# Substitutions in a minibinder directed at a Nocardia DUF4189 protein

The target was a DUF4189 domain-containing protein from Nocardia, of which the sequence used may represent a single domain. Its binding site comprised a helical surface and neighbouring strand residues, and the binder was a helical miniprotein of 63 residues. All structures and binding changes described here came from computational modelling of the interface, and none was measured.

Target sequence: MKKLTTTVLRVTLTAAIAGTLLGVSAGPAAADQDKWGAIAYSPSTGATGGARNYSTKARAERVAVDTCDKSDCRVMLNFVNKCGAVARASDNSWSWGRGPTRADATANAIGAATGRNPQIKQSVCTD

Starting binder sequence: DELAQAIQNTIEQIEIQEGLKLAMERKAKKSKKEKAEYLFMAGEHQMAIDALEKILRELQALA

A model of the two together, with the target as the first chain:
């Protein structure tokens, strides 16, 4: 008699998502609230700071500058519900990119560089 | 926990290397003089991806 492998057919995970009975039909997390990110940089030192998953652009920008923690830190980019990346080339020029994935944001930051040998200095994605 | 963080950091590094590889492939398409150099760099990024994926598998086996 062959070994019965019907355990795979015993899909006990038919339970509805635990939580709310009324909210289970929606994908609320996907559309509930914008999540903001930002990346800041220091032109004089090359330091960077990132922020992610803030409810407002202004708060994400402030946190990015605070994280950068230099007197000349300033925002390079902000973004919502996506990824951002920044690169610095060997001539100290900067570039940045956005994208739906970290790979896309990275590729876009590198592709936007005008200097030689751009290196990714920071990348940030929202959830 | 530290293991979960190491796994996440490794995934992020793989994603960055994928972006770097993609950037080199795009530059190769646009350049006649430097095409071979850009394709070589794309290959170096692929080697880094392969190494990071091995590390990721080892970390996940500990989970």
């Amino acid at each position: 008699m062959k070994k019965l492998t019907t355990t795979v057919l015993r899909v006990t995970l038919t339970a509805a998502i635990a939580g709310t009975l009324l909210g289970v039909s929606a994908g609320p997390a996907a559309a509930d609230q914008d999540k903001w990110g930002a990346i800041a940089y220091s032109p004089s030192t090359g330091a960077t700071g990132g922020a992610r998953n803030y409810s407002t652009k202004a708060r994400a920008e402030r946190v990015a500058v605070d994280t950068c923690d230099k007197s000349d830190c300033r925002v390079m980019l902000n973004f919502v519900n996506k990824c951002g990346a920044v690169a610095r080339a060997s001539d100290n020029s900067w570039s940045w990119g956005r994208g739906p994935t970290r790979a896309d944001a990275t590729a876009n930051a590198i592709g936007a560089a005008t200097g030689r040998n751009p290196q990714i200095k920071q990348s940030v994605c929202t959830d | 926990d530290e293991l979960a963080q190491a796994i996440q950091n490794t995934i992020e590094q793989i994603e960055i290397q994928e972006g770097l590889k993609l950037a080199m492939e795009r530059k190769a398409k646009k350049s006649k003089k430097e095409k071979a150099e850009y394709l070589f760099m794309a290959g170096e990024h692929q080697m880094a991806i392969d190494a990071l994926e091995k590390i990721l598998r080892e970390l996940q086996a500990l989970a």

The site included the target's helical residues Arg102, Ala103, Asp104, Thr106, Ala107, Asn108 and Ile110, with Ile120 and Ser123 in strands. The starting binder met it through its first helix, from Glu12 to Arg26. Each mutant was compared with the parent sequence, meaning the best design up to that point. Substitutions always refer to the binder.

## E12L

Binder Glu12 lay against target Arg102 and formed a salt bridge with it. The E12L mutant was expected to bind far more weakly than the parent sequence. Leucine still touched Arg102, but the salt bridge was gone and the binder shifted. The lost charge pair may have contributed, as may the fit of the new side chain.

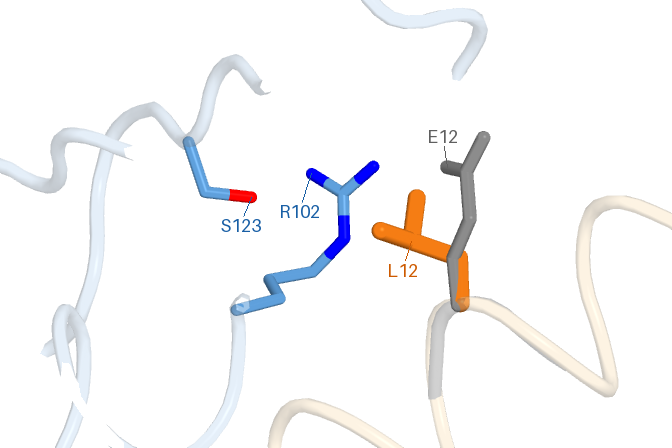
E12L near target Arg102 and Ser123, with the old binder laid onto the new pose; the old side chain is gray, the new one orange and target residues blue. In every panel, a dashed line is a polar contact in that particular model; the text goes by what most predictions agree on, which may be fewer bonds.

## E15D and M24W

Binder Glu15 also packed and paired with target Arg102, whereas Met24 only grazed target Ile110. The predicted outcome of E15D with M24W was a large loss of affinity. The mutant could not be placed reliably on the target. Aspartate keeps the charge but may be too short to reach the arginine, although the bulky tryptophan could equally have been responsible.

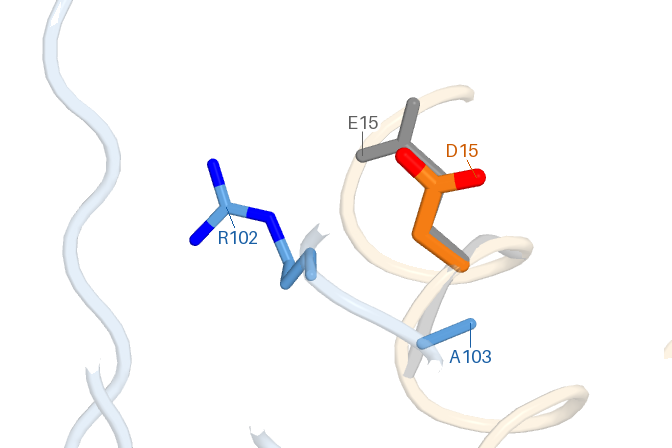
E15D near target Arg102 and Ala103, with the mutant laid onto the parent's pose.

## E44K and K54E

Glu44 and Lys54, in the binder's second helix, had no lasting contact with the target. According to the prediction, reversing both charges made the mutant bind better, and it became the parent sequence. Neither new residue engaged the target, so the contacts did not explain the gain. Altered electrostatics within the binder were one possibility.

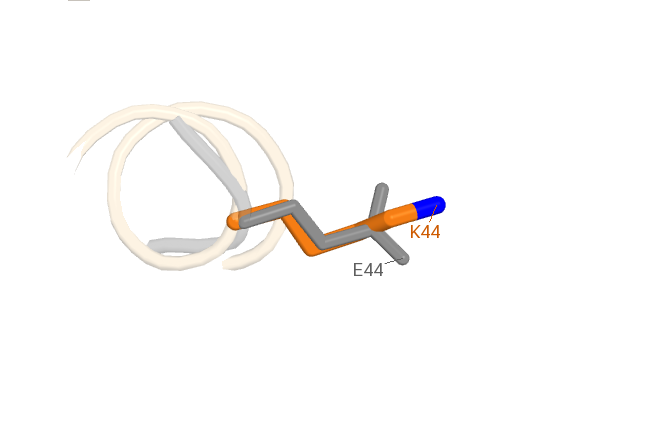
E44K, with no target residue close enough to be drawn.

## A23L

Binder Ala23 rested on target Ala107 and Ile110. Binding of the A23L mutant was expected to be much weaker than that of the parent sequence. No dependable binding mode emerged. A methyl group probably suited this close approach of two helices, where leucine, despite being hydrophobic, would force them apart.

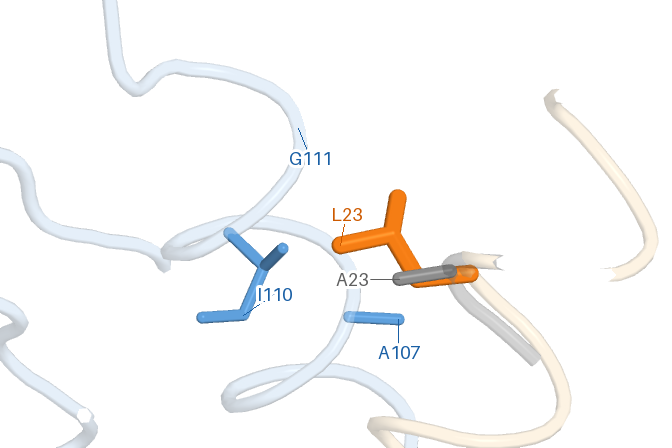
A23L near target Ala107, Ile110 and Gly111, with the mutant laid onto the parent's pose.

## G19S

Binder Gly19 made slight contact with target Ala103, Thr106 and Ala107. For G19S, the predicted result was a steep fall in affinity, and the mutant's position on the target was uncertain. Glycine lets a backbone lie very near another surface, and there was probably no room here even for serine.

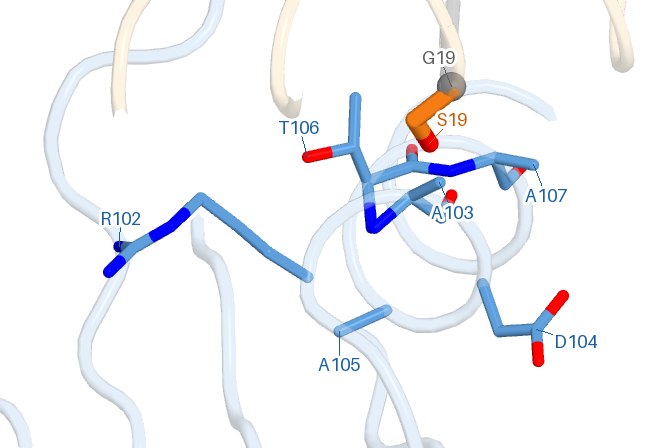
G19S beside target residues Arg102 to Ala107, with the mutant laid onto the parent's pose.

## E15M and I16L

Binder Glu15 and Ile16 both leaned on target Arg102, the glutamate adding its salt bridge. The E15M/I16L mutant was predicted to bind far worse than the parent sequence, and it had no convincing placement. Methionine cannot pair with a positive charge, and leucine branches differently from isoleucine; either change could have disturbed the fit around the arginine.

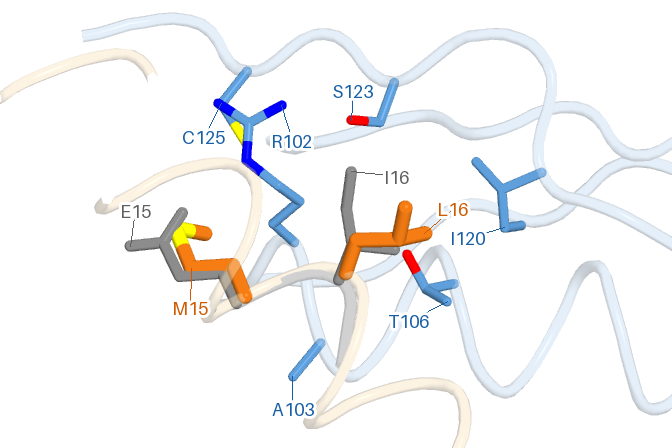
E15M and I16L near target Arg102, Ala103, Thr106 and Ile120, with the mutant laid onto the parent's pose.

## E12L in the E44K/K54E background

Leucine again replaced binder Glu12, which still packed and formed a salt bridge with target Arg102. Binding was expected to be far weaker than for the parent sequence. As before, Leu12 retained the packing without the charge pair, suggesting that the changes in the second helix had not made leucine any more suitable.

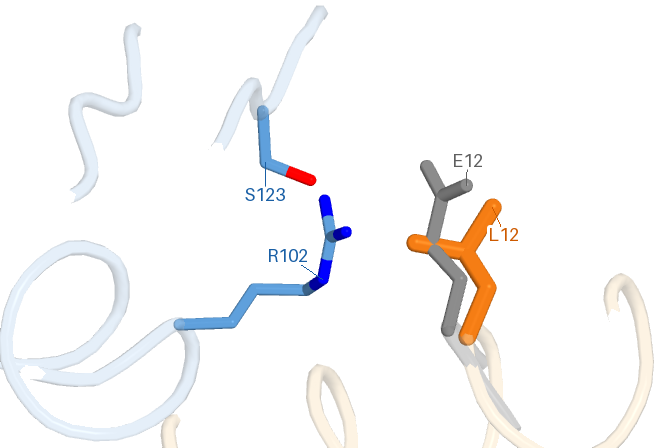
E12L near target Arg102 and Ser123.

## I16G

Binder Ile16 packed against target Arg102. The computed outcome of I16G was a severe loss of affinity, with no well-defined complex. Glycine removed the nonpolar surface that could cover the arginine's aliphatic stem, and it may also have destabilised the binder's helix.

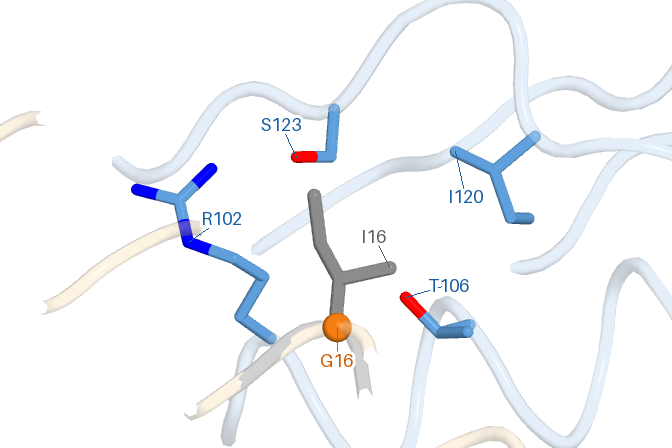
I16G near target Arg102, Thr106, Ile120 and Ser123, with the mutant laid onto the parent's pose.

## I16K and G19D

Binder Ile16 lay on target Arg102, while Gly19 skimmed target Ala103, Thr106 and Ala107. According to the prediction, the I16K/G19D mutant bound much worse than the parent sequence. Its orientation was left unresolved. Lysine would bring a like charge to the arginine and aspartate would crowd a charge between the helices, but their effects could not be separated.

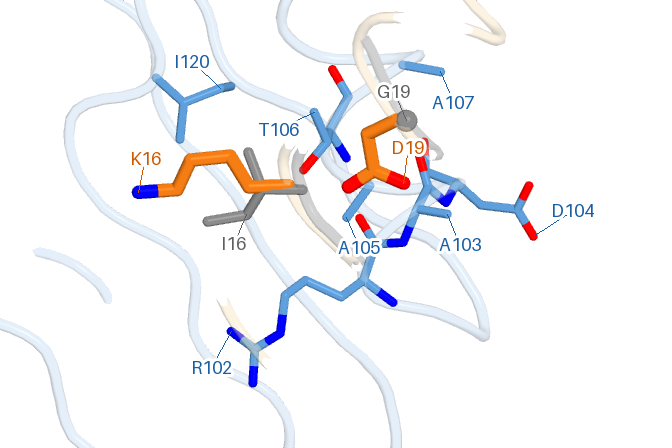
G19D and I16K near target Arg102 to Ala107 and Ile120, with the mutant laid onto the parent's pose.

## E12I and E34D

Binder Glu12 was packed and charge-paired with target Arg102; Glu34, in a loop, had no persistent target contact. The E12I/E34D mutant was expected to bind more strongly, and it became the parent sequence.

Ile12 packed on Arg102, and Asp34 stayed clear of the target. The salt bridge at position 12 was therefore dispensable in this mutant, so its loss alone was unlikely to explain E12L. Isoleucine, which branches nearer the backbone, may have fitted better than leucine, although the contacts did not distinguish them and the loop substitution may have contributed.

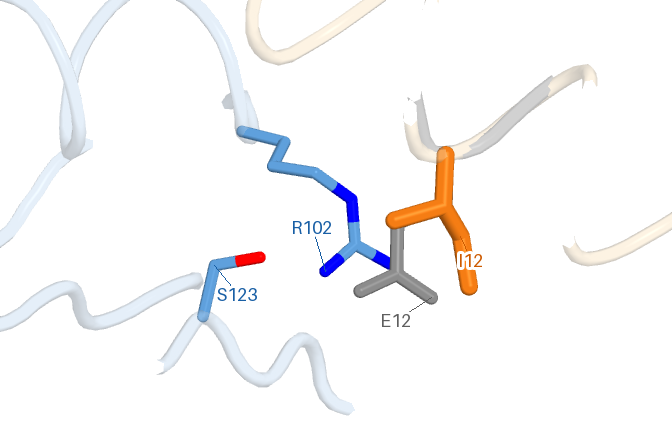
E12I near target Arg102 and Ser123.

## I12D and G19T

Binder Ile12 now sat against target Arg102, and Gly19 still lightly met the target helix. The predicted outcome of I12D with G19T was a large drop in affinity, and no reliable pose was found. Threonine probably crowded position 19, as inferred for the smaller serine, so this mutant said little about aspartate at position 12.

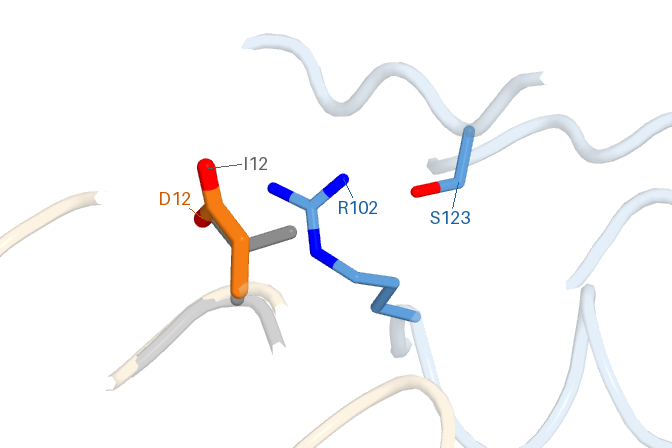
I12D near target Arg102 and Ser123, with the mutant laid onto the parent's pose.

## I16Q and M24V

In this parent, binder Ile16 touched target Ile120 as well as Arg102, and Met24 brushed target Ile110. The I16Q/M24V mutant was predicted to bind far less well, and its placement was doubtful. A polar amide would be a poor partner for Ile120, though valine, which is less favourable in helices than methionine, may have shared the blame.

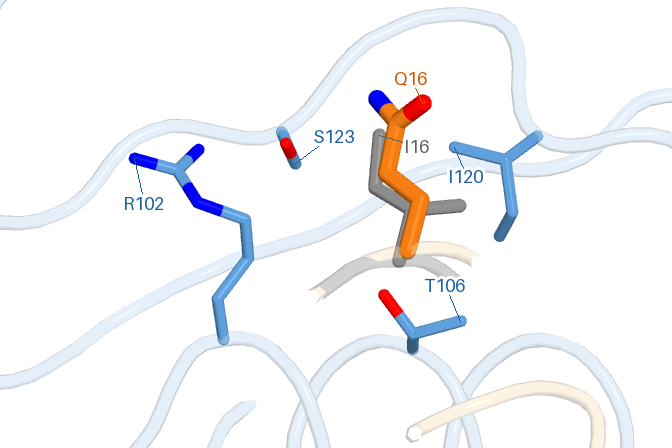
I16Q near target Arg102, Thr106, Ile120 and Ser123, with the mutant laid onto the parent's pose.

## I16A and L20A

Binder Ile16 covered target Arg102 and Ile120, and Leu20 covered target Thr106 and Ile110. With both shortened to alanine, binding was expected to be much weaker than for the parent sequence. No credible complex was obtained. Since alanine favours helices, lost hydrophobic packing was a likelier cause than lost structure, though neither position could be singled out.

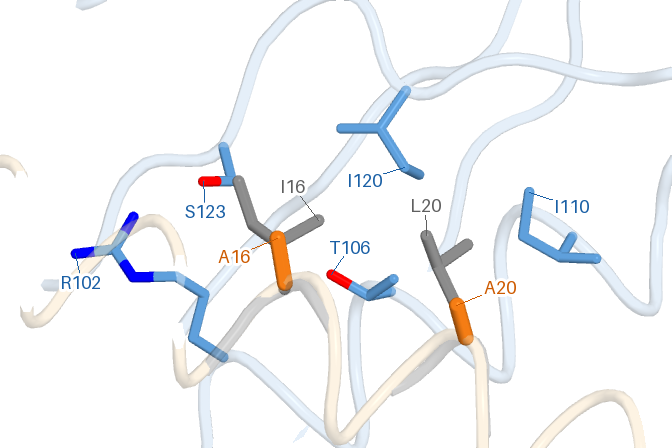
I16A and L20A near target Arg102, Thr106, Ile110 and Ile120, with the mutant laid onto the parent's pose.

## I12K and R26H

Binder Ile12 contacted target Arg102, and Arg26 made a hydrogen bond to target Asn108. For I12K with R26H, the model predicted a heavy loss of affinity and gave no trustworthy arrangement. Lysine may have repelled Arg102, histidine may have fallen short of Asn108, or both.

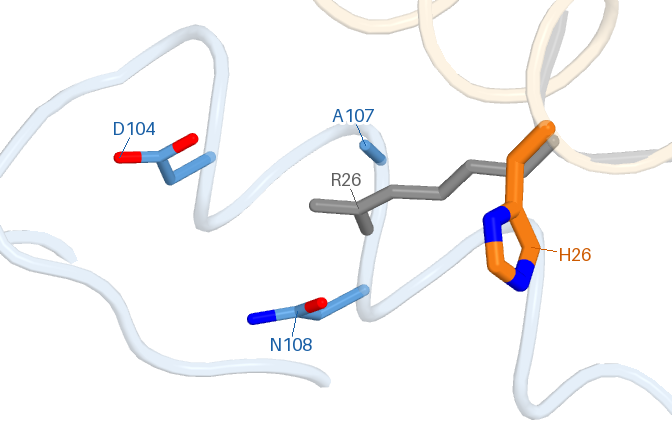
R26H near target Asp104, Ala107 and Asn108, with the mutant laid onto the parent's pose.

## E18W and L22V

Binder Glu18 only just reached target Ala103, while Leu22 packed on target Ala107. According to the prediction, the E18W/L22V mutant bound far worse than the parent sequence. Trp18 packed on Ala103 and Val22 remained against Ala107, but the binder moved. The large ring may have displaced the helix, or the shorter valine supported it less well; added contact did not ensure a better fit.

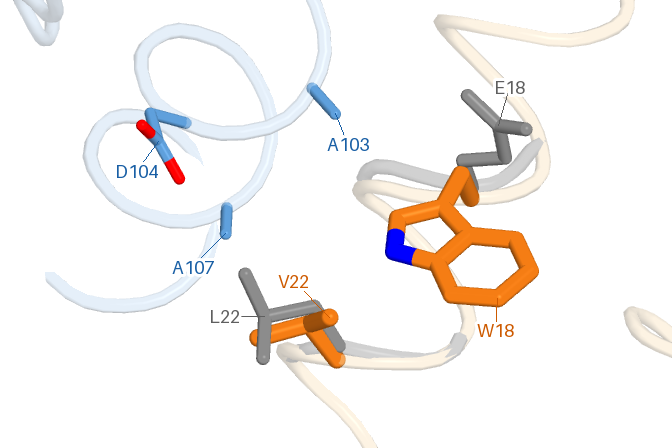
L22V and E18W near target Ala103, Asp104 and Ala107.

## E18Q

Binder Glu18, with its marginal contact to target Ala103, was replaced by glutamine. The mutant was expected to bind more strongly and was carried forward as the parent sequence. Gln18 touched Ala103 just as lightly, in a shifted pose, so the contacts offered no clear explanation. Removing a negative charge in the vicinity of target Asp104, while preserving side-chain size, may have helped.

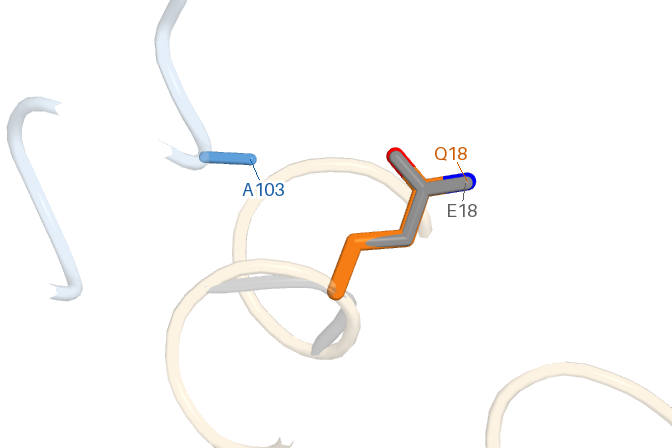
E18Q near target Ala103, with the old binder laid onto the new pose.

## N9F and Q13F

Asn9 and Gln13, in the binder's first helix, made no sustained contact with the target. The predicted outcome of changing both to phenylalanine was a loss of affinity. Neither ring found a steady partner, and the contacts did not account for the decline. Exposed hydrophobic surface may have been a cost without a return.

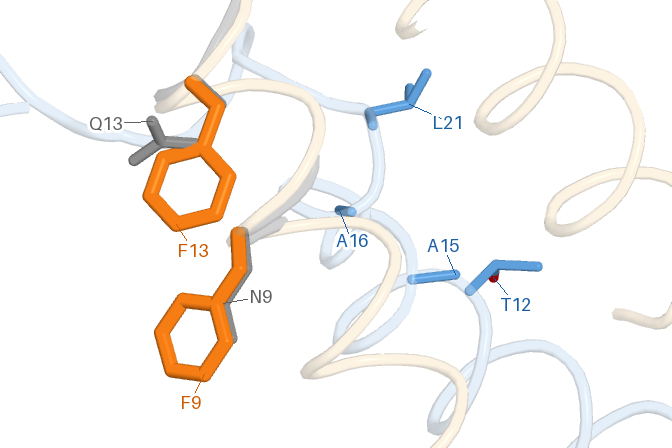
Q13F and N9F, with target Thr12, Ala15, Ala16 and Leu21.

## I12T and E58D

Binder Ile12 packed on target Arg102, whereas Glu58 in the second helix had no stable target contact. The I12T/E58D mutant was predicted to bind worse than the parent sequence. Thr12 still met Arg102 in a shifted pose, and Asp58 remained unengaged. Threonine keeps isoleucine's branching but offers less nonpolar surface, which may have mattered, as may aspartate's lower helix propensity.

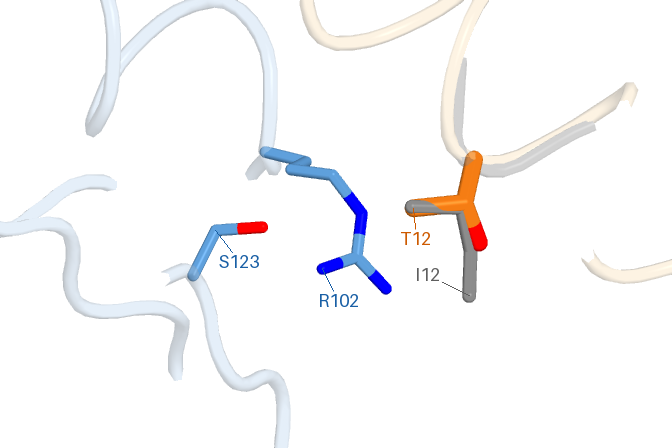
I12T near target Arg102 and Ser123.

## The final design and the preferences of the target

The best design carried E12I, E18Q, E34D, E44K and K54E. It was predicted to bind far better than the starting sequence, through a confidently modelled interface.

Final binder sequence: DELAQAIQNTIIQIEIQQGLKLAMERKAKKSKKDKAEYLFMAGKHQMAIDALEEILRELQALA

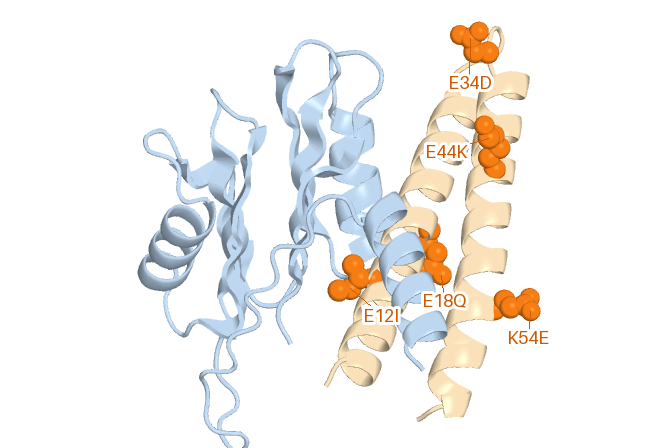
The final complex, with the target in pale blue, the binder in pale orange and side chains that differ from the start as orange spheres.

The predictions favoured a binder helix lying close against the target helix, with Ile12, Glu15 and Ile16 gathered around target Arg102. Glu15 supplied the remaining salt bridge and the isoleucines supplied nonpolar packing. Every mutant altered at position 15 or 16 fared far worse, although only I16G isolated one of these residues. At position 12, isoleucine belonged to the best design, whereas leucine was twice strongly disfavoured.

Further along, the models favoured glycine at position 19 and alanine at position 23, apparently to let the helices meet. Binder Leu20 packed on target Thr106 and Ile110, Leu22 packed on target Ala107, and Arg26 hydrogen-bonded to target Asn108; these three appeared worth keeping, though each was changed only alongside another residue. Neutral glutamine was preferred to glutamate at position 18, and Asp34, Lys44 and Glu54 accompanied predicted gains without steady target contact.

The predictions argued most clearly against enlarging positions 19 or 23 and against stripping the side chain from position 16. Less certainly, they discouraged positive charge beside target Arg102 and large aromatic residues at the margins of the interface.